Scientist: The target is a histidine phosphatase family protein from a Chloroflexota bacterium, possibly just one domain, and the binder is a nanobody.

Target sequence: MLKLYLIRHGETQWNAEGRIQGHSDIELNARGLEQARLLAARFRGEGAFDALYASPLRRAWRTATLVGEALNLPVISDARLIERSLGRLDGLTMPEIEEKFPDVHHAWHNGGPRPHIPDEEARETFIERTRSFLQDLRAQHHAGRVIAITHGGTINMLLMTGLNLDPERPLPFHIDNTSLNILHWGERGARLHLLNDTCHLHAPQPTFGTYSQYNAVQKINAAEVQ

Starting nanobody: QVQLVESGGGLVQPGGSLRLSCVASGFTSNMYMLNWFRQAPGKEREFVAGVLAGVDFTYYADSVKGRFTVSRDDAKNTVYLQMNSLKPEDTGVYYCKRREIGQPRGLWGQGTQVTVSS

Where is the site?

Colleague: It spans helical target residues, including A79, R80, T125 and R129, and loops carrying H23, P56 and D119. Numbering is sequential along each chain, with no antibody scheme. The structures and binding effects here are a model's presumably reasonable guesses, not measurements.

Scientist: Would L52F with A53S, in the nanobody's CDR2, change how it binds?

Colleague: Yes, predicted binding is far weaker. L52 rests against the target's A79 and R80, and A53 grazes A79. The mutant cannot be placed reliably. Extra bulk may crowd this helical patch, but either mutation could be responsible.

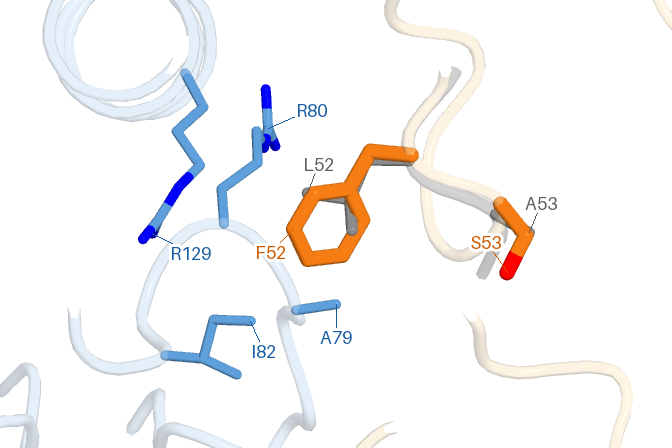
L52F and A53S near target A79, R80, I82 and R129, with old side chains gray, new ones orange and target residues blue. These views use one predicted model apiece and draw its polar contacts as dashes; only those that persist from model to model count as bonds in the text.

Scientist: How does M33Y in CDR1 with K97N in CDR3 look?

Colleague: Very poor; modelled binding deteriorates sharply. M33 only brushes the target's E121 and R129, whereas tyrosine lies against H23. K97 forms a salt bridge with target D119, which the shorter, neutral asparagine loses, plausibly at a cost. The binder's W108 gains a hydrogen bond to D119, but that doesn't compensate.

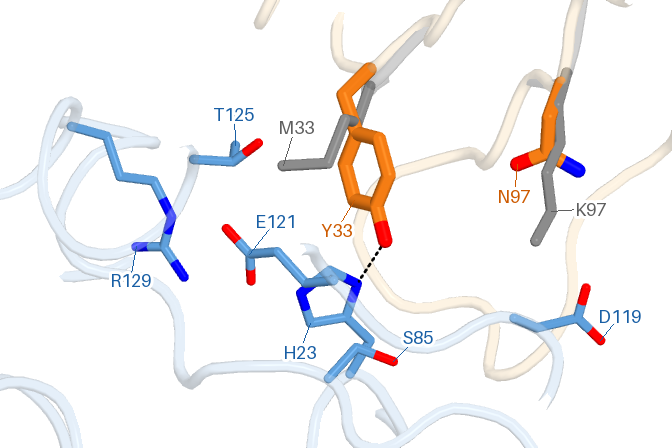
M33Y and K97N near target H23, D119 and E121.

Scientist: Is binding gained or reduced with R99Q and I101L in CDR3?

Colleague: Reduced, in the prediction. Glutamine keeps arginine's contact with target H23 but loses its hydrogen bond to the D119 backbone, while the binder's K97 gains one there. Leucine meets target I82 as isoleucine does. The contacts don't clearly explain the drop.

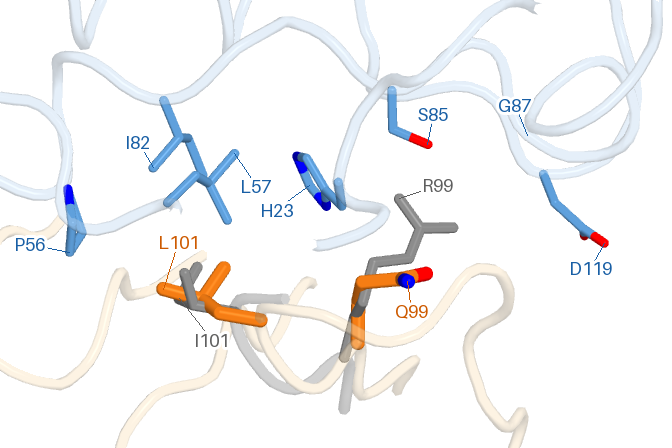
R99Q and I101L near target H23, I82 and D119.

Scientist: Would M31I in CDR1 make a difference?

Colleague: Yes, it is expected to bind more weakly. Methionine leans on the target's P56, while isoleucine merely skims A79. Both are hydrophobic, so reaching the proline ring probably takes the longer, flexible chain.

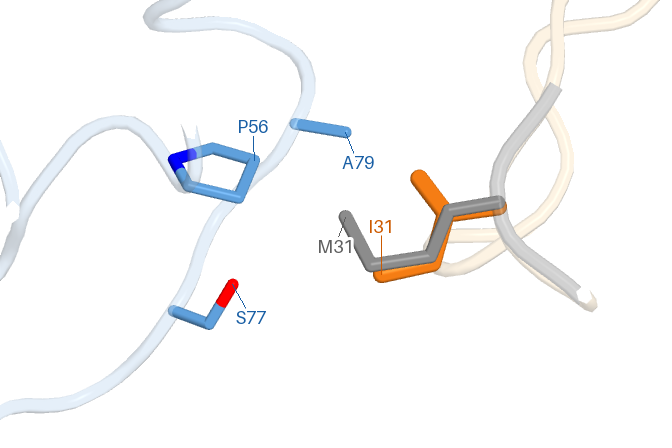
M31I near target P56, S77 and A79.

Scientist: How does F57L in CDR2 with R99M look?

Colleague: Promising: predicted binding improves, making this the best design so far. Leucine keeps phenylalanine's contacts with target R80, R129 and S132, giving up E128. Methionine holds H23 without the hydrogen bond to D119, and K97's salt bridge disappears too. But the binder's F47, L52 and Y59 now reach E124, R129 and E128, respectively. Broader packing along the helix may outweigh the lost polar bonds.

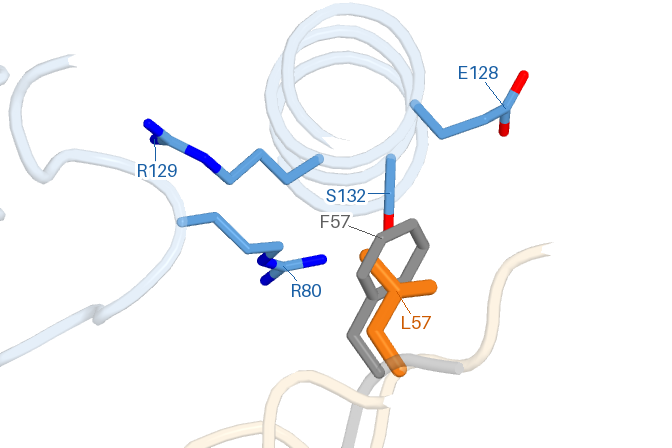
F57L near target R80, E128, R129 and S132.

Scientist: Is binding gained or reduced by reversing one of those, L57F, and adding R105Y in CDR3?

Colleague: Computed binding is reduced. Phenylalanine regains target E128, but those new contacts from F47, L52 and Y59 vanish, as though the ring holds its neighbors off the helix. Tyrosine 105 turns arginine's faint contact with target R88 into a firm one and hydrogen-bonds to the D90 backbone, without rescuing the pair.

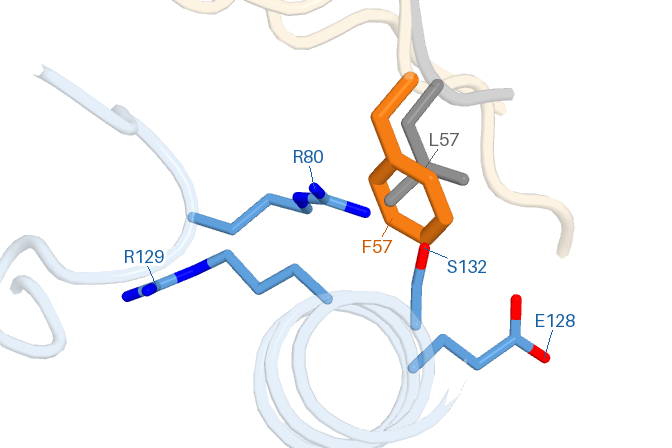
L57F near target R80, E128, R129 and S132.

Scientist: Would Y59F in CDR2 with G102R in CDR3 bind any differently from the best design so far?

Colleague: Yes, far more weakly by prediction, with no dependable placement. Y59 lies against target T125 and E128, and G102 sits lightly beside target H23, S24, D25 and L57. Removing a hydroxyl is modest, so I suspect arginine lacks room where glycine fits, though the pair doesn't prove it.

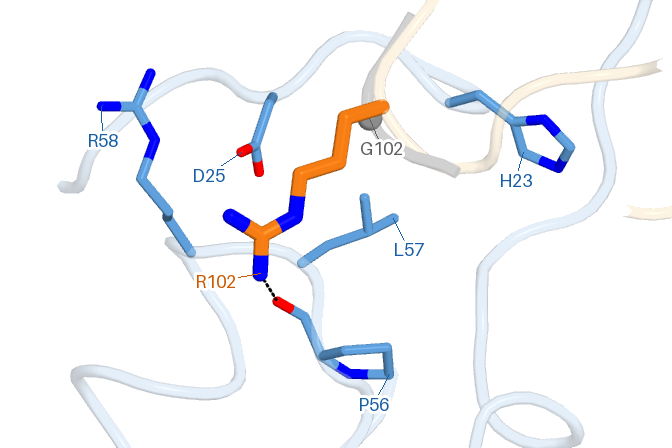
G102R near target H23, D25 and L57.

Scientist: How does P104G in CDR3 look?

Colleague: Poor; modelled binding deteriorates. Proline has only glancing contacts with target S24, G87 and D90, as glycine does with H23 and S24. The binder's M33 and W108 even gain contacts with T125 and D119. Perhaps proline matters because it stiffens the loop.

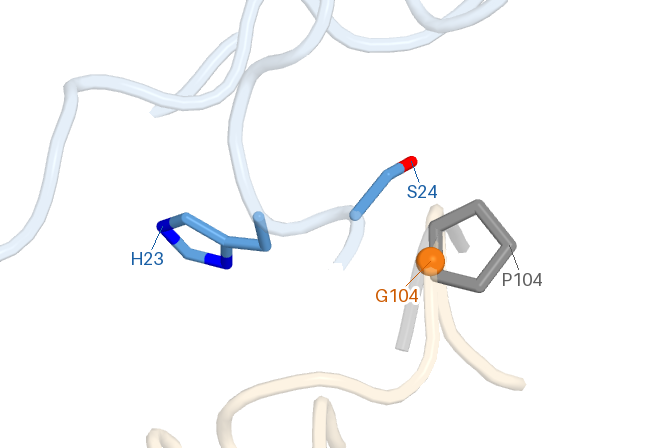
P104G near target H23 and S24.

Scientist: Is binding gained or reduced with L57I and G102I?

Colleague: Greatly reduced, the model suggests, and it finds no trustworthy arrangement. The binder's L57 normally meets target R80, R129 and S132, and isoleucine's branch near the backbone may fit badly there. G102, beside the target's H23 loop, again acquires a bulky side chain, a suspicious common thread with the arginine mutant.

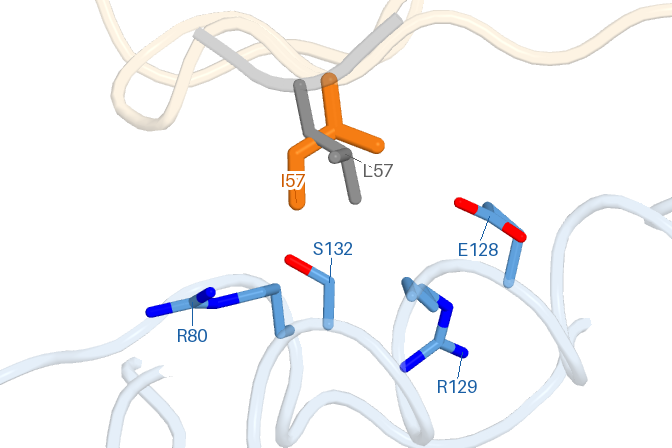
L57I near target R80, E128, R129 and S132.

Scientist: Would R105Y alone change anything?

Colleague: No, predicted binding is essentially the same, so it isn't kept. Arginine grazes target R88, and tyrosine grazes G87 and D90, as suits a peripheral position. That points to L57F as the liability when those two are paired.

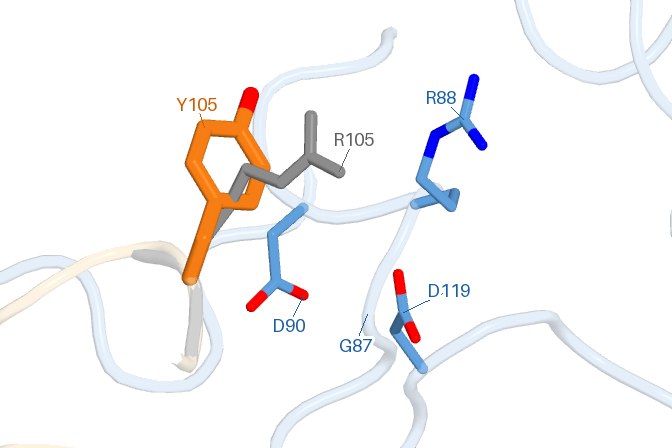
R105Y near target G87, R88, D90 and D119.

Scientist: How does G106A in CDR3 look?

Colleague: Promising: computed binding improves, and this becomes the best design so far. Glycine has no consistent target contact, and alanine just brushes D119. That hardly explains the gain, but the methyl group may steady the loop by restricting its backbone.

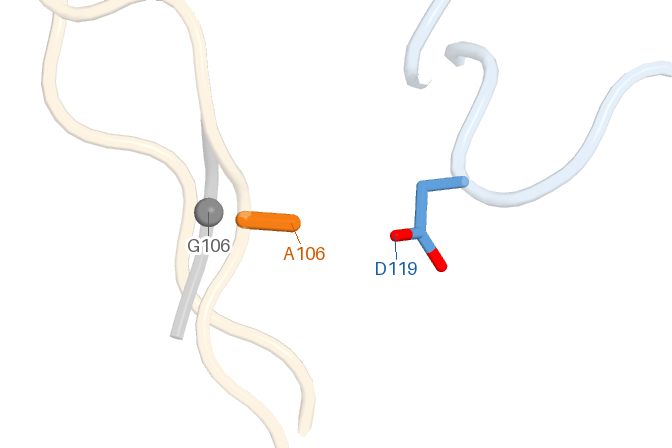
G106A near target D119.

Scientist: Is binding gained or reduced with M99I?

Colleague: Reduced, according to the model. Both side chains lie against target H23, so the contacts give no clear reason. Unbranched methionine may adapt to the histidine ring better than stiffer isoleucine.

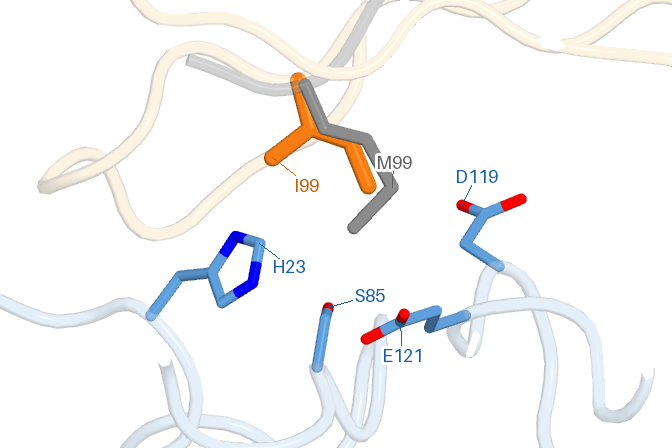
M99I near target H23, S85, D119 and E121.

Scientist: Would L57F with K97P alter binding?

Colleague: Yes, it is predicted to be much weaker. In the best design so far, K97 rests against target D119 and hydrogen-bonds to the backbone of D119 and E120. Proline cannot donate those bonds and loses contact. Phenylalanine 57 trades target R80 for E128. The nanobody shifts: its F37 and R45 engage D119, while M33 leaves E121 and F47 leaves E124 and T125. Both mutations may contribute.

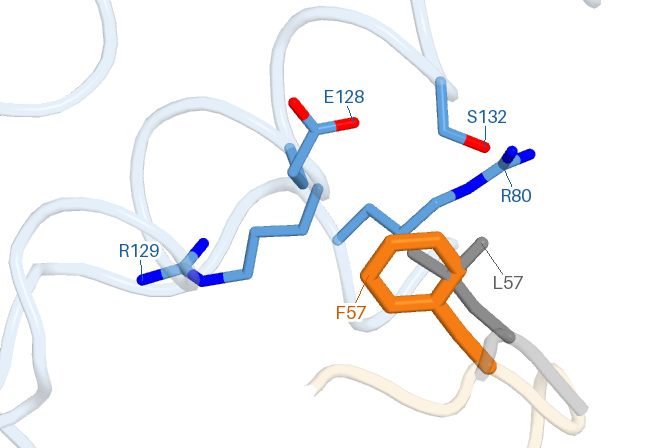
L57F near target R80, E128, R129 and S132.

Scientist: How does Y59F with R105Y look?

Colleague: Promising: expected binding improves, and both join the best design so far. Phenylalanine keeps tyrosine's contacts with target T125 and E128 and adds R129, while the binder's M99 gains E121. Neither residue at 105 touches the target consistently. Since R105Y alone is neutral in the earlier background, Y59F is the likelier cause, perhaps settling closer to the helix without its hydroxyl.

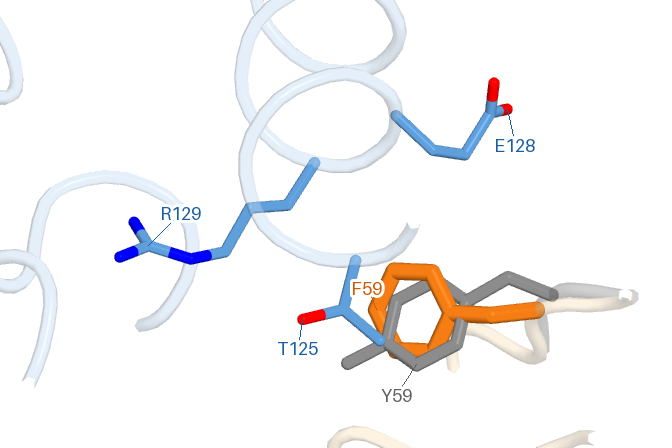
Y59F near target T125, E128 and R129.

Scientist: Is binding gained or reduced with M31D and P104V?

Colleague: Sharply reduced, in the prediction. Aspartate, short and charged, loses methionine's hold on target P56 and only skims S77 and A79. Valine swaps proline's light contacts with target S24, G87 and D90 for equally light ones with D25 and R58. The nanobody shifts, with its F37, E44 and R45 meeting the loop around D119 while M33 and F47 lose their contacts with E121, E124 and T125. Both positions also suffer when mutated singly, so both may matter here.

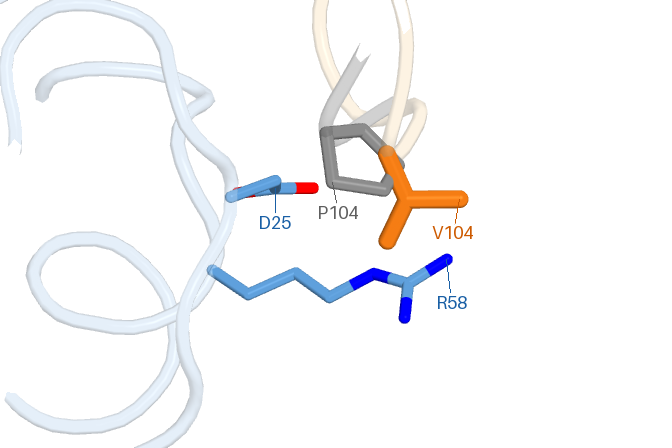
P104V near target D25 and R58, with the old binder laid onto the new pose.

Scientist: Would Q103L in CDR3 bind any differently?

Colleague: No, essentially no differently in the model, so glutamine stays. Either residue makes a backbone-to-backbone hydrogen bond with target H23, which presumably leaves the side chain little role.

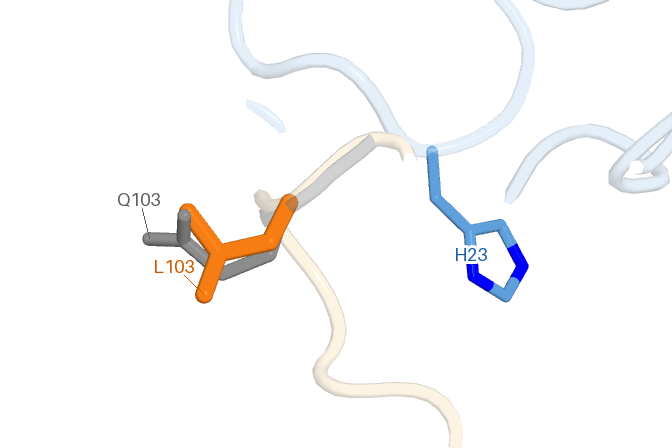
Q103L near target H23.

Scientist: Which design is best overall?

Colleague: The one carrying F57L, Y59F, R99M, R105Y and G106A. It is predicted to bind far better than the start, with a confidently modelled interface.

Final nanobody: QVQLVESGGGLVQPGGSLRLSCVASGFTSNMYMLNWFRQAPGKEREFVAGVLAGVDLTFYADSVKGRFTVSRDDAKNTVYLQMNSLKPEDTGVYYCKRMEIGQPYALWGQGTQVTVSS

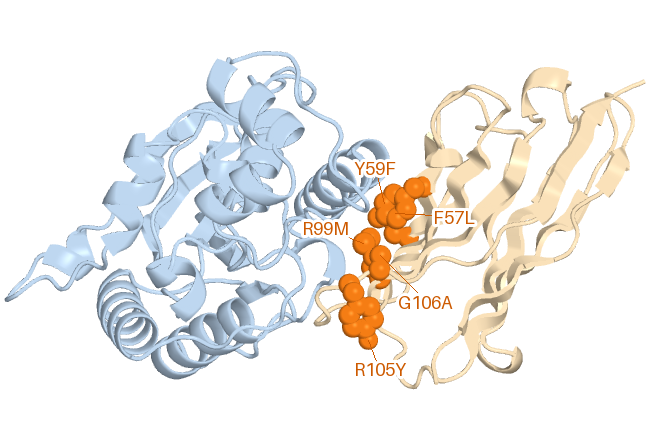
The final complex, with the target pale blue, the binder pale orange and side chains that differ from the start as orange spheres.

Scientist: So what does this target want from a binder?

Colleague: The predictions favor hydrophobic side chains against its helices, where even charged residues offer carbon-rich stems. The binder's L52 and V55 cover A79 and R80, leucine at 57 meets R80, R129 and S132, and F59, F47 and M33 surround T125.

On the target's loops, they favor flexible methionines at binder positions 31 and 99, reaching P56 and H23, with I101 against target L57 and I82. K97 and W108 supply hydrogen bonds around D119, and the backbone of G102 and Q103 bonds to H23. P104 and A106 may support CDR3's shape, while 103 and 105 tolerate the swaps tried.

They argue against isoleucine at 31 or 99, phenylalanine at 57 and replacing P104. With less certainty, because those mutations come in pairs, they also disfavor losing K97 or adding bulk at 52 or 102.